The target was L-threonylcarbamoyladenylate synthase from Candidatus Saccharibacteria.

Target sequence: MPQLFTSVNNDELINILNGGGIGVLPTDTVYGLVARAADPAVIQKMYDTKKRASQPGTLIASSINDLAKLGLDSNQLSLAAKFWPGQISVVVNADNVATYLKQTRDNLAVRIPDDPSLSRLLAQTGPLMTTSANVPGRPISSTITEAKAYFGDKVDFYVDGGTITNNQPSTIIGLDEHANIIIFRRGAVDIDRLFTK

Starting antibody Fv, numbered sequentially along each chain: VH: EVQLQQSGPELVKPGASVKISCKASGYTSTDAYINWVKQSHGKNLEWIGLIEEIFAHTRYNQKFKGKATLTVDKSSRTAYMELLSLTSEDSAVYYCARFGLENEDPIVWGAGTTVTVSS VL: DIQMTQTTSSLSASLGDRVTISCRASQDIKENLHWYQQKPDGTVNLLIFYADYLQSGVPSRFSGSGSGTDYSLTISNLEQEDIATYFCQQVYKDPYTFGGGTKLEIK

Modelled complex:
Amino acid sequence: MPQLFTSVNNDELINILNGGGIGVLPTDTVYGLVARAADPAVIQKMYDTKKRASQPGTLIASSINDLAKLGLDSNQLSLAAKFWPGQISVVVNADNVATYLKQTRDNLAVRIPDDPSLSRLLAQTGPLMTTSANVPGRPISSTITEAKAYFGDKVDFYVDGGTITNNQPSTIIGLDEHANIIIFRRGAVDIDRLFTK
Amino acid sequence: EVQLQQSGPELVKPGASVKISCKASGYTSTDAYINWVKQSHGKNLEWIGLIEEIFAHTRYNQKFKGKATLTVDKSSRTAYMELLSLTSEDSAVYYCARFGLENEDPIVWGAGTTVTVSS
Amino acid sequence: DIQMTQTTSSLSASLGDRVTISCRASQDIKENLHWYQQKPDGTVNLLIFYADYLQSGVPSRFSGSGSGTDYSLTISNLEQEDIATYFCQQVYKDPYTFGGGTKLEIK
């Protein structure tokens, strides 16, 4: 039976994640299905549970250093740091990231969330792979009730953060060879306002 | 309403190449794969590969590496497949199909593009 | 490559019948299976995704089931418009292979 929590600020939740558990928790954007990035078997379990064997999600972390330890390009991470903490994901070169994590990609979207409680959890678990809490082709969960309808007993925990009413995923950007912004997905942050006079 | 509009039929000579287009419209998300599928003799379906709409990452069925090249023009929401060094075995109907990633967009197929290779 | 087998290549049934079409994978595909209907004019529609999710707008007389290596598509009240060829596809591992199809005809 999945354990139910009401906050990401919980030592037992951290122990479940560090012990190889997967589950659903609220982020600063949407409810996400999450797993520790460092655990190959746990990542495979997460991908099978999501029905997403061919496409990785977004890595979230408490620090740039934790992302770099996974093999992500340190120079690109340093350039991305000015957007974080925030609801902007940045695509970073992942050539040196293990295949179980990046699958067939040569880059990954990564983010440091703007959520102090989630950041404290991430500091103790390390980076988490995240994907939206749904089955592809169905709506993203706005409540834990909806998430339970998708995942049932296939996960180890649910964290009930209430109803997420503005259910927009992060904005995804990339940086070209001249550090100019390329917009890949418009989402929670209006990137045009950041550059408009 | 999500729609995929494919380019019209092609009659080509052996040894030539052809480029088929697949334009997506009527959806709110760009998080999708565009898959390409070959149907031979009105029966057998073969997956050629896919291209990610946002990042242009490609994956190919090994059988079609060197035969097919997938690209995307993000600004026009149009995916392309180029078939090289055509032979009579390449005569088929070619479909594109859009598979959503983290959203509720339906899986949608184009109407198909008939390619006829004649000497 | 994961081989997908639809052992029945052609099936005849009467209007109103319950019809079951089978699809077998050469290995566990973790319910990563889609069902498609191809009409005689070549139009392809998704019916069922990830083994048992009904696509929006598809009549409820269509249903999917199965796990592991064995999957089924069921039509519970056959109608004239259901004359088509039905394909399964696994989307678990590259290449995303299809079954050989099952052509459904009305007696």

All structures here were modeled and all binding effects predicted from them, not measured.

Round 1 combined VH p.Leu101Ile and VH p.Glu102Arg, and the variant was predicted to be a far worse binder than the reference, the starting design. In CDR-H3, Leu101 had rested against target Gln55, while Glu102 formed a salt bridge with target Arg52. The variant could not be placed reliably. Setting one arginine against another plausibly caused repulsion, though the isoleucine may have contributed.

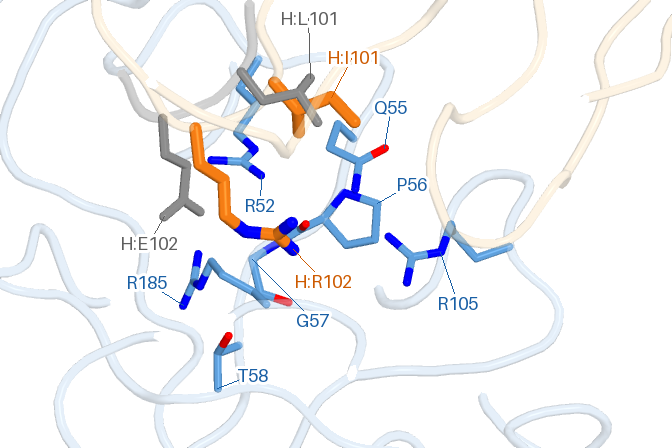
VH p.Leu101Ile and p.Glu102Arg overlaid on the earlier pose near target Arg52 and Gln55, with old side chains gray, new ones orange and target residues blue. The close-ups each come from a single predicted structure, whose polar contacts are dashed; the discussion ignores those that don't recur across predictions.

In round 2, the binder carrying VH p.Glu52Phe and VL p.Tyr50Val greatly underperformed the reference in predicted binding. VH Glu52 in CDR-H2 had paired with target Arg105. VL Tyr50 in CDR-L2 had lain against target Lys51, Val135 and Pro136, hydrogen bonding to the Lys51 backbone. No dependable pose emerged, perhaps because phenylalanine lacked the charge and valine the ring's reach.

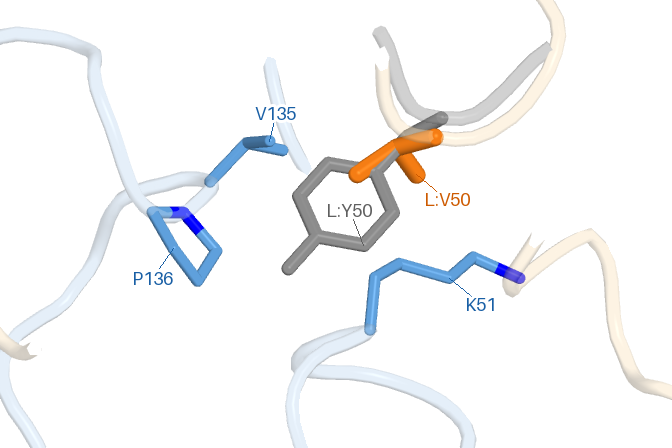
VL p.Tyr50Val with target Lys51, Val135 and Pro136.

The round 3 variant, VH p.Glu52Tyr with VL p.Phe49Ile, was predicted to engage the target far less strongly than the reference did. It again gave up the acid facing target Arg105, along with a framework ring covering target Gly137 and Arg138. Its placement was also uncertain. Aromatics at VH 52 had now fared badly twice, but never alone.

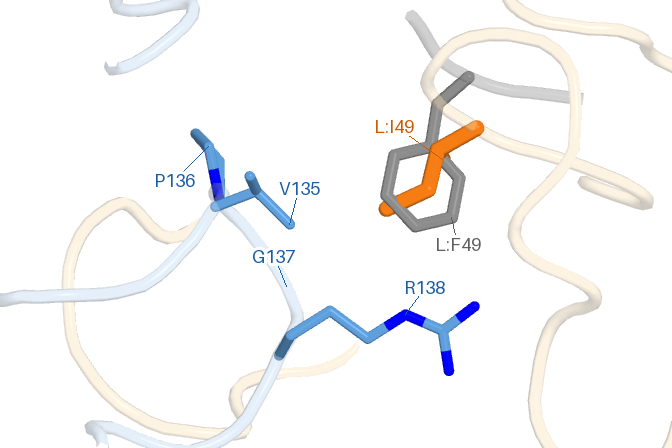
VL p.Phe49Ile beside target residues Val135 to Arg138.

In round 4, VH p.Tyr33Met and VH p.Asn103Ser yielded a tighter predicted binder, which became the reference. In CDR-H1, methionine kept the tyrosine's packing against target Gln55 without its hydrogen bond. In CDR-H3, serine preserved the backbone-to-backbone bond with target Gly137. These contacts did not explain the gain, and neither edit could be credited separately.

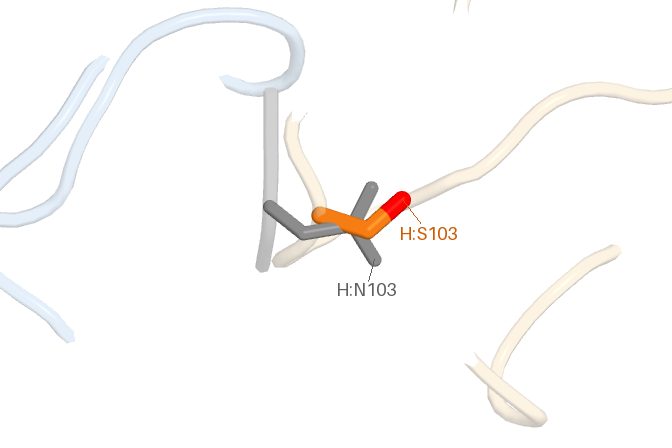
VH p.Asn103Ser, with no target residue near enough to draw.

Round 5 tried VH p.Gly100Asp with VL p.Leu54Lys: a far worse binder, by prediction. VH Gly100 had grazed target Pro136, whereas aspartate found no stable partner. VL Lys54 retained leucine's backbone hydrogen bond to target Arg138. Although VH Asp31 gained a salt bridge to target Arg105, VH Ser103 lost its bond to target Gly137, and VH Glu104 left target Pro139. Replacing glycine may have distorted CDR-H3, or the lysine may have been unwelcome near an arginine.

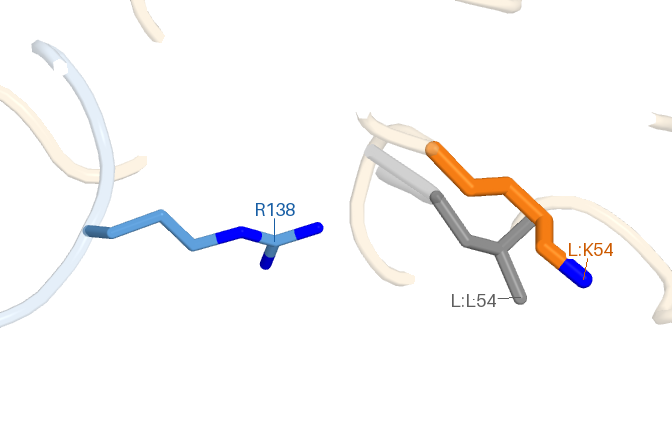
VL p.Leu54Lys with target Arg138.

Round 6 paired VH p.His57Tyr with VL p.Asn32Ala, giving a worse predicted binder than the reference. In CDR-H2, tyrosine kept histidine's contact with target Arg105 and added hydrogen bonds to target Asp106 and Asn107. In CDR-L1, alanine lost asparagine's faint touch on target Lys51. The contacts left the decline unexplained, a reminder that extra hydrogen bonds need not repay the cost of displacing water.

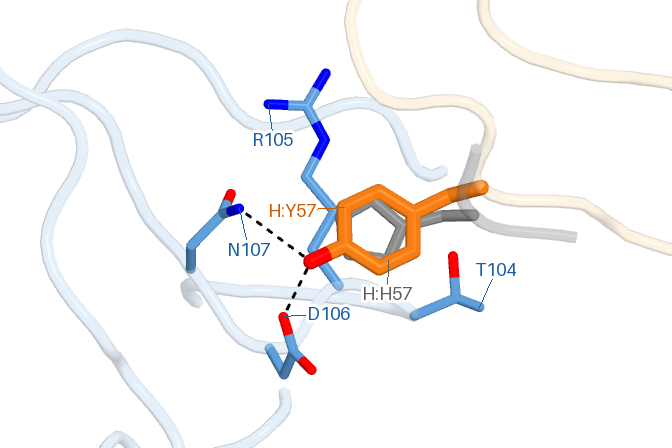
VH p.His57Tyr beside target residues Thr104 to Asn107.

Carrying VH p.Ser103Asn and VL p.Tyr92Arg, the round 7 binder fell short of the reference in modeled binding. The restored asparagine bonded through its backbone to target Arg138 instead of Gly137. In CDR-L3, arginine replaced a marginal tyrosine contact with a salt bridge to target Asp48, while VL Tyr53 lost contact with target Arg138. The new charge pair was evidently not enough to make the combination favorable.

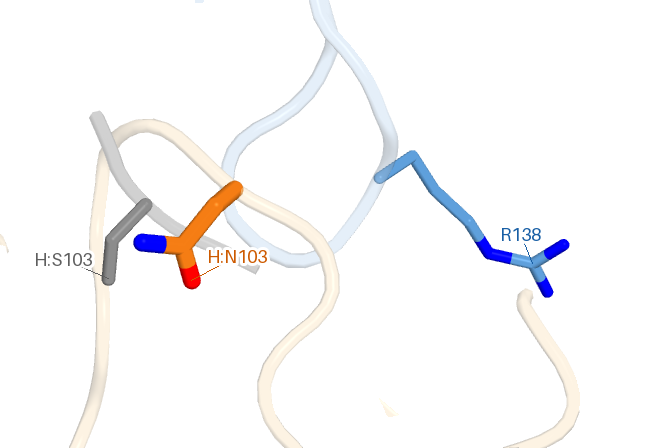
VH p.Ser103Asn with target Arg138.

The VH p.Thr58Pro variant of round 8 was predicted to engage the target more strongly than the reference did, and replaced it. Neither threonine nor proline at this CDR-H2 position made lasting target contact. However, neighboring VH Arg59 gained a hydrogen bond to the backbone of target Ser54, while VH Glu52 lost one to target Gln55. Proline restricts backbone rotation, so it may have helped by settling the loop into a suitable shape.

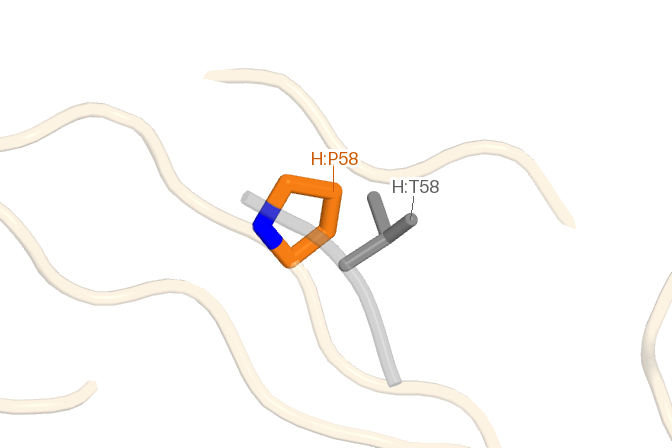
VH p.Thr58Pro, with no target residue within drawing range.

In round 9, VL p.Phe49Tyr and VL p.Leu54Tyr produced a binder predicted to be about equivalent to the reference, which stayed. Tyr49 still met target Arg138 but no longer Gly137, and Tyr54 lost the backbone bond to target Arg138. Elsewhere, VH Arg59 lost its bond to target Ser54, while VH Leu101 gained one to target Gly137 and VL Tyr92 one to target Asp48. These shifts may have canceled out.

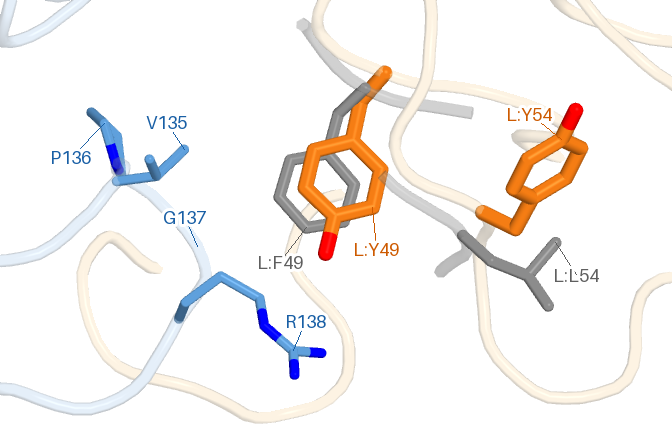
VL p.Phe49Tyr and p.Leu54Tyr beside target residues Val135 to Arg138.

Round 10 tested VH p.Arg59Lys with VL p.Tyr92Ser: a worse predicted binder. Arginine had spanned target Thr104 and the Ser54 backbone, whereas lysine engaged only Ser54. Serine, like the tyrosine before it, made only glancing contact. VH Ile54 also lost target Arg185, and VH Phe55 lost target Val91. Arginine's broader tip may have helped seat CDR-H2, though the edits were not separated.

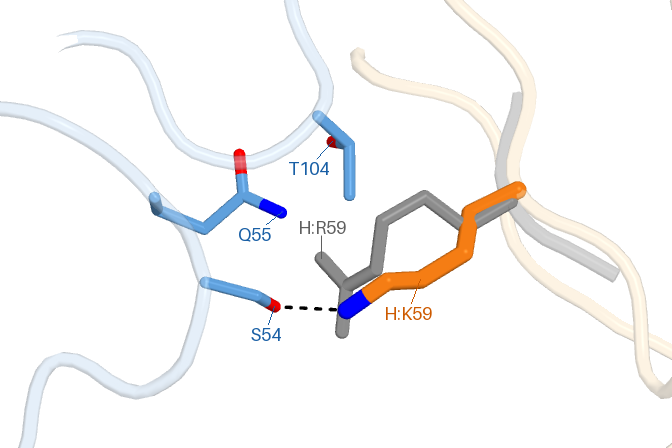
VH p.Arg59Lys with target Ser54, Gln55 and Thr104.

In round 11, the VH p.Ser103Leu variant was computed to bind the target worse than the reference. Both residues only skimmed target Gly137 and Arg138, so the larger hydrophobic side chain gained no packing. Farther away, VH His57 and VH Arg59 lost hydrogen bonds to target Thr104 and Ser54. A small polar residue seemed better suited to this apparently exposed position.

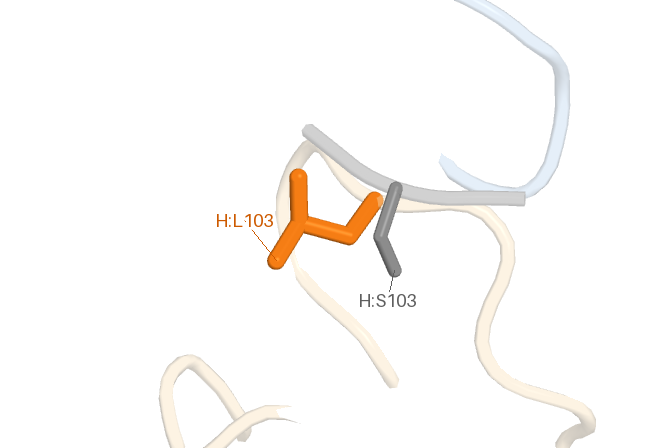
VH p.Ser103Leu, with no target residue close enough to appear.

Round 12 introduced VL p.Lys30Gln and VL p.Tyr50Phe, and this binder roughly matched the reference in predicted binding without replacing it. In CDR-L1, glutamine turned lysine's slight contacts into packing against target Asp48 and a backbone bond to target Lys51. Phenylalanine lost tyrosine's hydrogen bond but still covered target Lys51, Val135 and Pro136. Together with round 2, this suggested that the ring mattered more than its hydroxyl, although glutamine could have masked a loss.

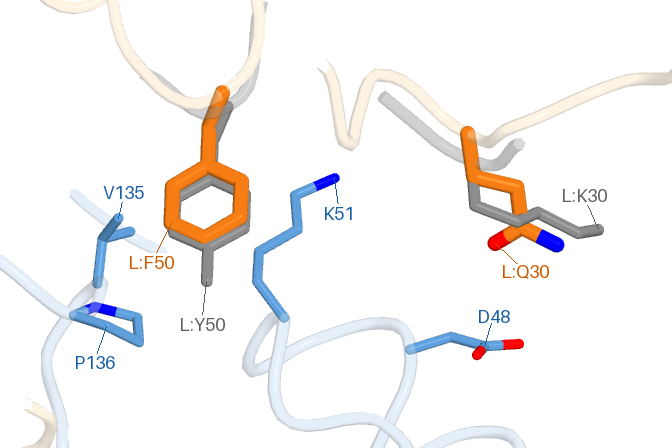
VL p.Lys30Gln and p.Tyr50Phe with target Asp48, Lys51, Val135 and Pro136.

With VH p.Ile54Val and VH p.Pro106Gly, the round 13 variant was predicted to engage the target more strongly, and became the reference. Valine maintained isoleucine's packing against target Phe184 and Arg185. Glycine just reached target Gly137, where proline had made no lasting contact. Along CDR-H3, VH Phe99 gained packing against target Gly137, and VH Leu101 and Ser103 gained backbone-to-backbone bonds with target Gly137 and Arg138, respectively. Added flexibility may have let the loops fit together, but valine's share remained unknown.

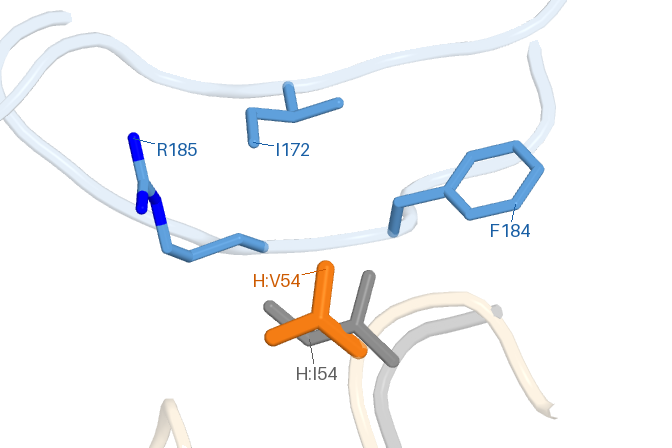
VH p.Ile54Val with target Ile172, Phe184 and Arg185.

In round 14, VH p.Phe55Leu and VL p.Phe49Leu yielded a looser predicted binder. VH Phe55 had filled a largely hydrophobic site formed by target Val91, Arg105, Ala109, Ile172 and Phe184, of which leucine reached only Arg105 and Phe184. VL Leu49 retained target Gly137 but lost Arg138. Both leucines covered less surface than the rings, which plausibly explained the decline.

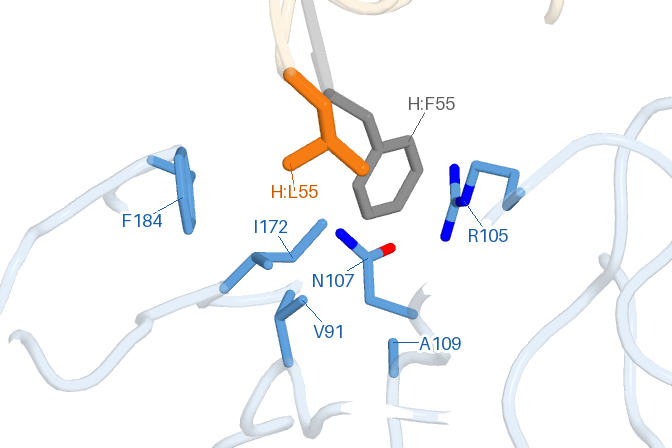
VH p.Phe55Leu with target Val91, Arg105, Asn107, Ala109, Ile172 and Phe184.

Round 15 tested VL p.Tyr92Asp alone: essentially no change in predicted binding, so the reference stood. Tyrosine had brushed target Asp48 and Ala53, and aspartate brushed only Ala53. This peripheral ring appeared dispensable, hinting that the partner edits mattered more in rounds 7 and 10.

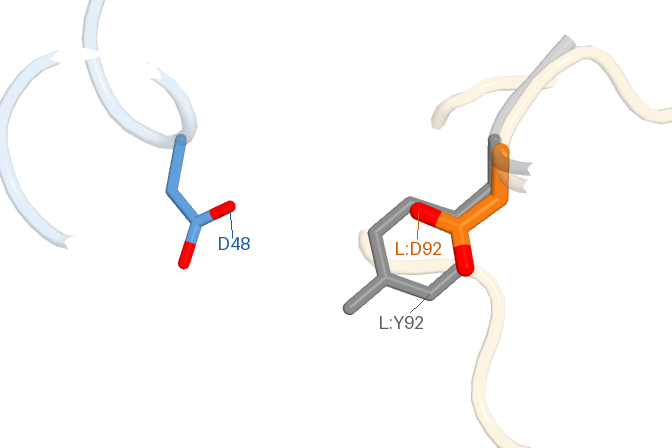
VL p.Tyr92Asp with target Asp48.

Round 16 joined VH p.Leu101Tyr with VL p.Tyr53Arg, and the variant was a far worse predicted binder than the reference. VH Tyr101 kept the backbone bond to target Gly137 and reached target Arg52 and Gln55, but lost leucine's backbone bond to target Asn134. VL Arg53 still lay against target Val135, while VL Phe49 lost target Gly137. The bulky ring may have displaced CDR-H3, or arginine may have suited this basic surface poorly.

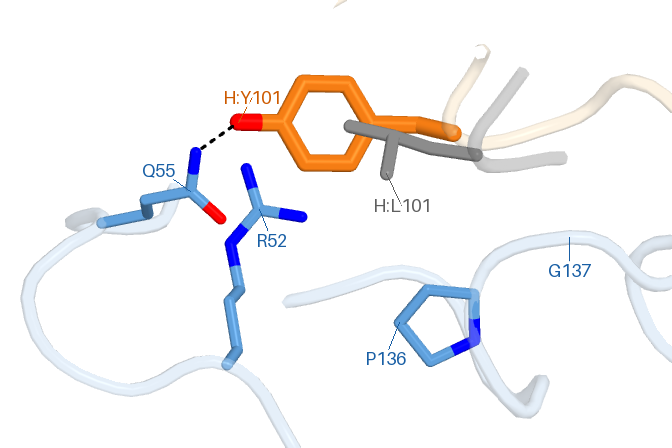
VH p.Leu101Tyr with target Arg52, Gln55, Pro136 and Gly137.

In round 17, the binder bearing VH p.Glu104Phe and VL p.Lys30Asp fell far below the reference in modeled binding. Phenylalanine touched target Pro139 as glutamate had, but removed a negative charge near target Arg138. VL Lys30 had by now formed a salt bridge with target Asp48 and a backbone bond to target Lys51. Aspartate lost both and may have been repelled by Asp48. The backbone bonds from VH Leu101 to target Gly137 and from VL Leu54 to target Arg138 also disappeared.

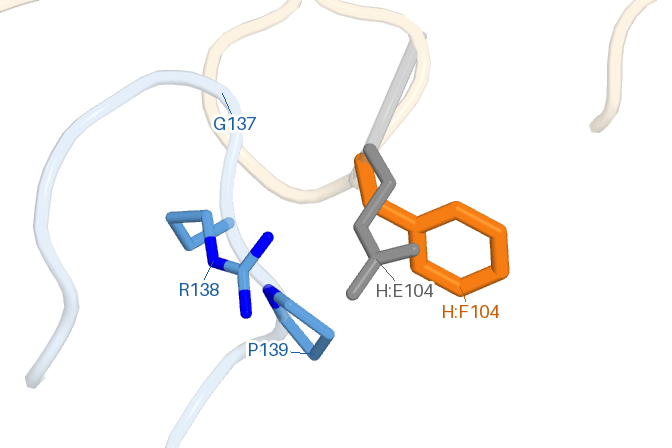
VH p.Glu104Phe with target Gly137, Arg138 and Pro139.

The best design was the round 13 reference, carrying VH p.Tyr33Met, p.Ile54Val, p.Thr58Pro, p.Asn103Ser and p.Pro106Gly with an unchanged VL. It was predicted to bind far better than the start, with a confidently modeled interface.

Final sequence: VH: EVQLQQSGPELVKPGASVKISCKASGYTSTDAMINWVKQSHGKNLEWIGLIEEVFAHPRYNQKFKGKATLTVDKSSRTAYMELLSLTSEDSAVYYCARFGLESEDGIVWGAGTTVTVSS VL: DIQMTQTTSSLSASLGDRVTISCRASQDIKENLHWYQQKPDGTVNLLIFYADYLQSGVPSRFSGSGSGTDYSLTISNLEQEDIATYFCQQVYKDPYTFGGGTKLEIK

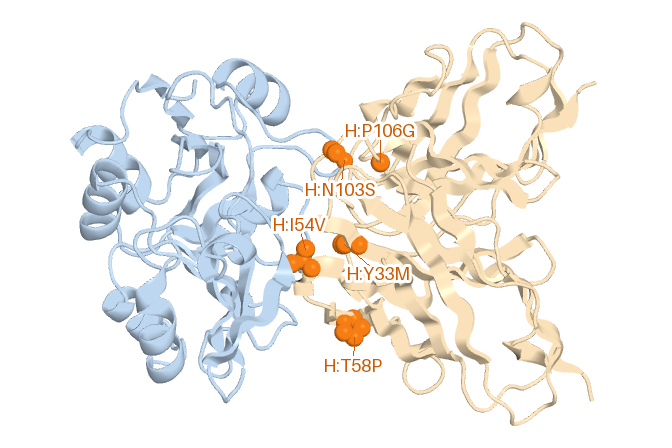
The whole final complex, with the target pale blue, the binder pale orange and side chains differing from the start as orange spheres.

The predictions favored a binder that held several patches together, though paired edits left many individual preferences tentative. The target site around Val91, Ile172 and Phe184 suited an aromatic at VH 55 beside a compact hydrophobe at VH 54, with VH Asp31 pairing with target Arg185. The target loop from Asn134 to Pro139 suited backbone hydrogen bonds from CDR-H3, best seen with Gly100, Leu101, Ser103 and Gly106, and rings at VL 49, 50 and 53. Near target Ser54, Gln55 and Thr104, the favored residues were VH Met33 and Arg59, supported by Pro58, while VL Lys30 complemented target Asp48.

The predictions argued against leucine at VH 103 and against combinations that removed those VL rings or the ring at VH 55, enlarged VH 100 or 101, or put an acid at VL 30. They also favored keeping the glutamates at VH 52, 102 and 104 against this arginine-rich surface, even though none formed a salt bridge in the final model. Overall, predicted gains came with edits that seemed to improve loop fit while preserving the main contacts, and new side-chain bonds alone were a poor guide.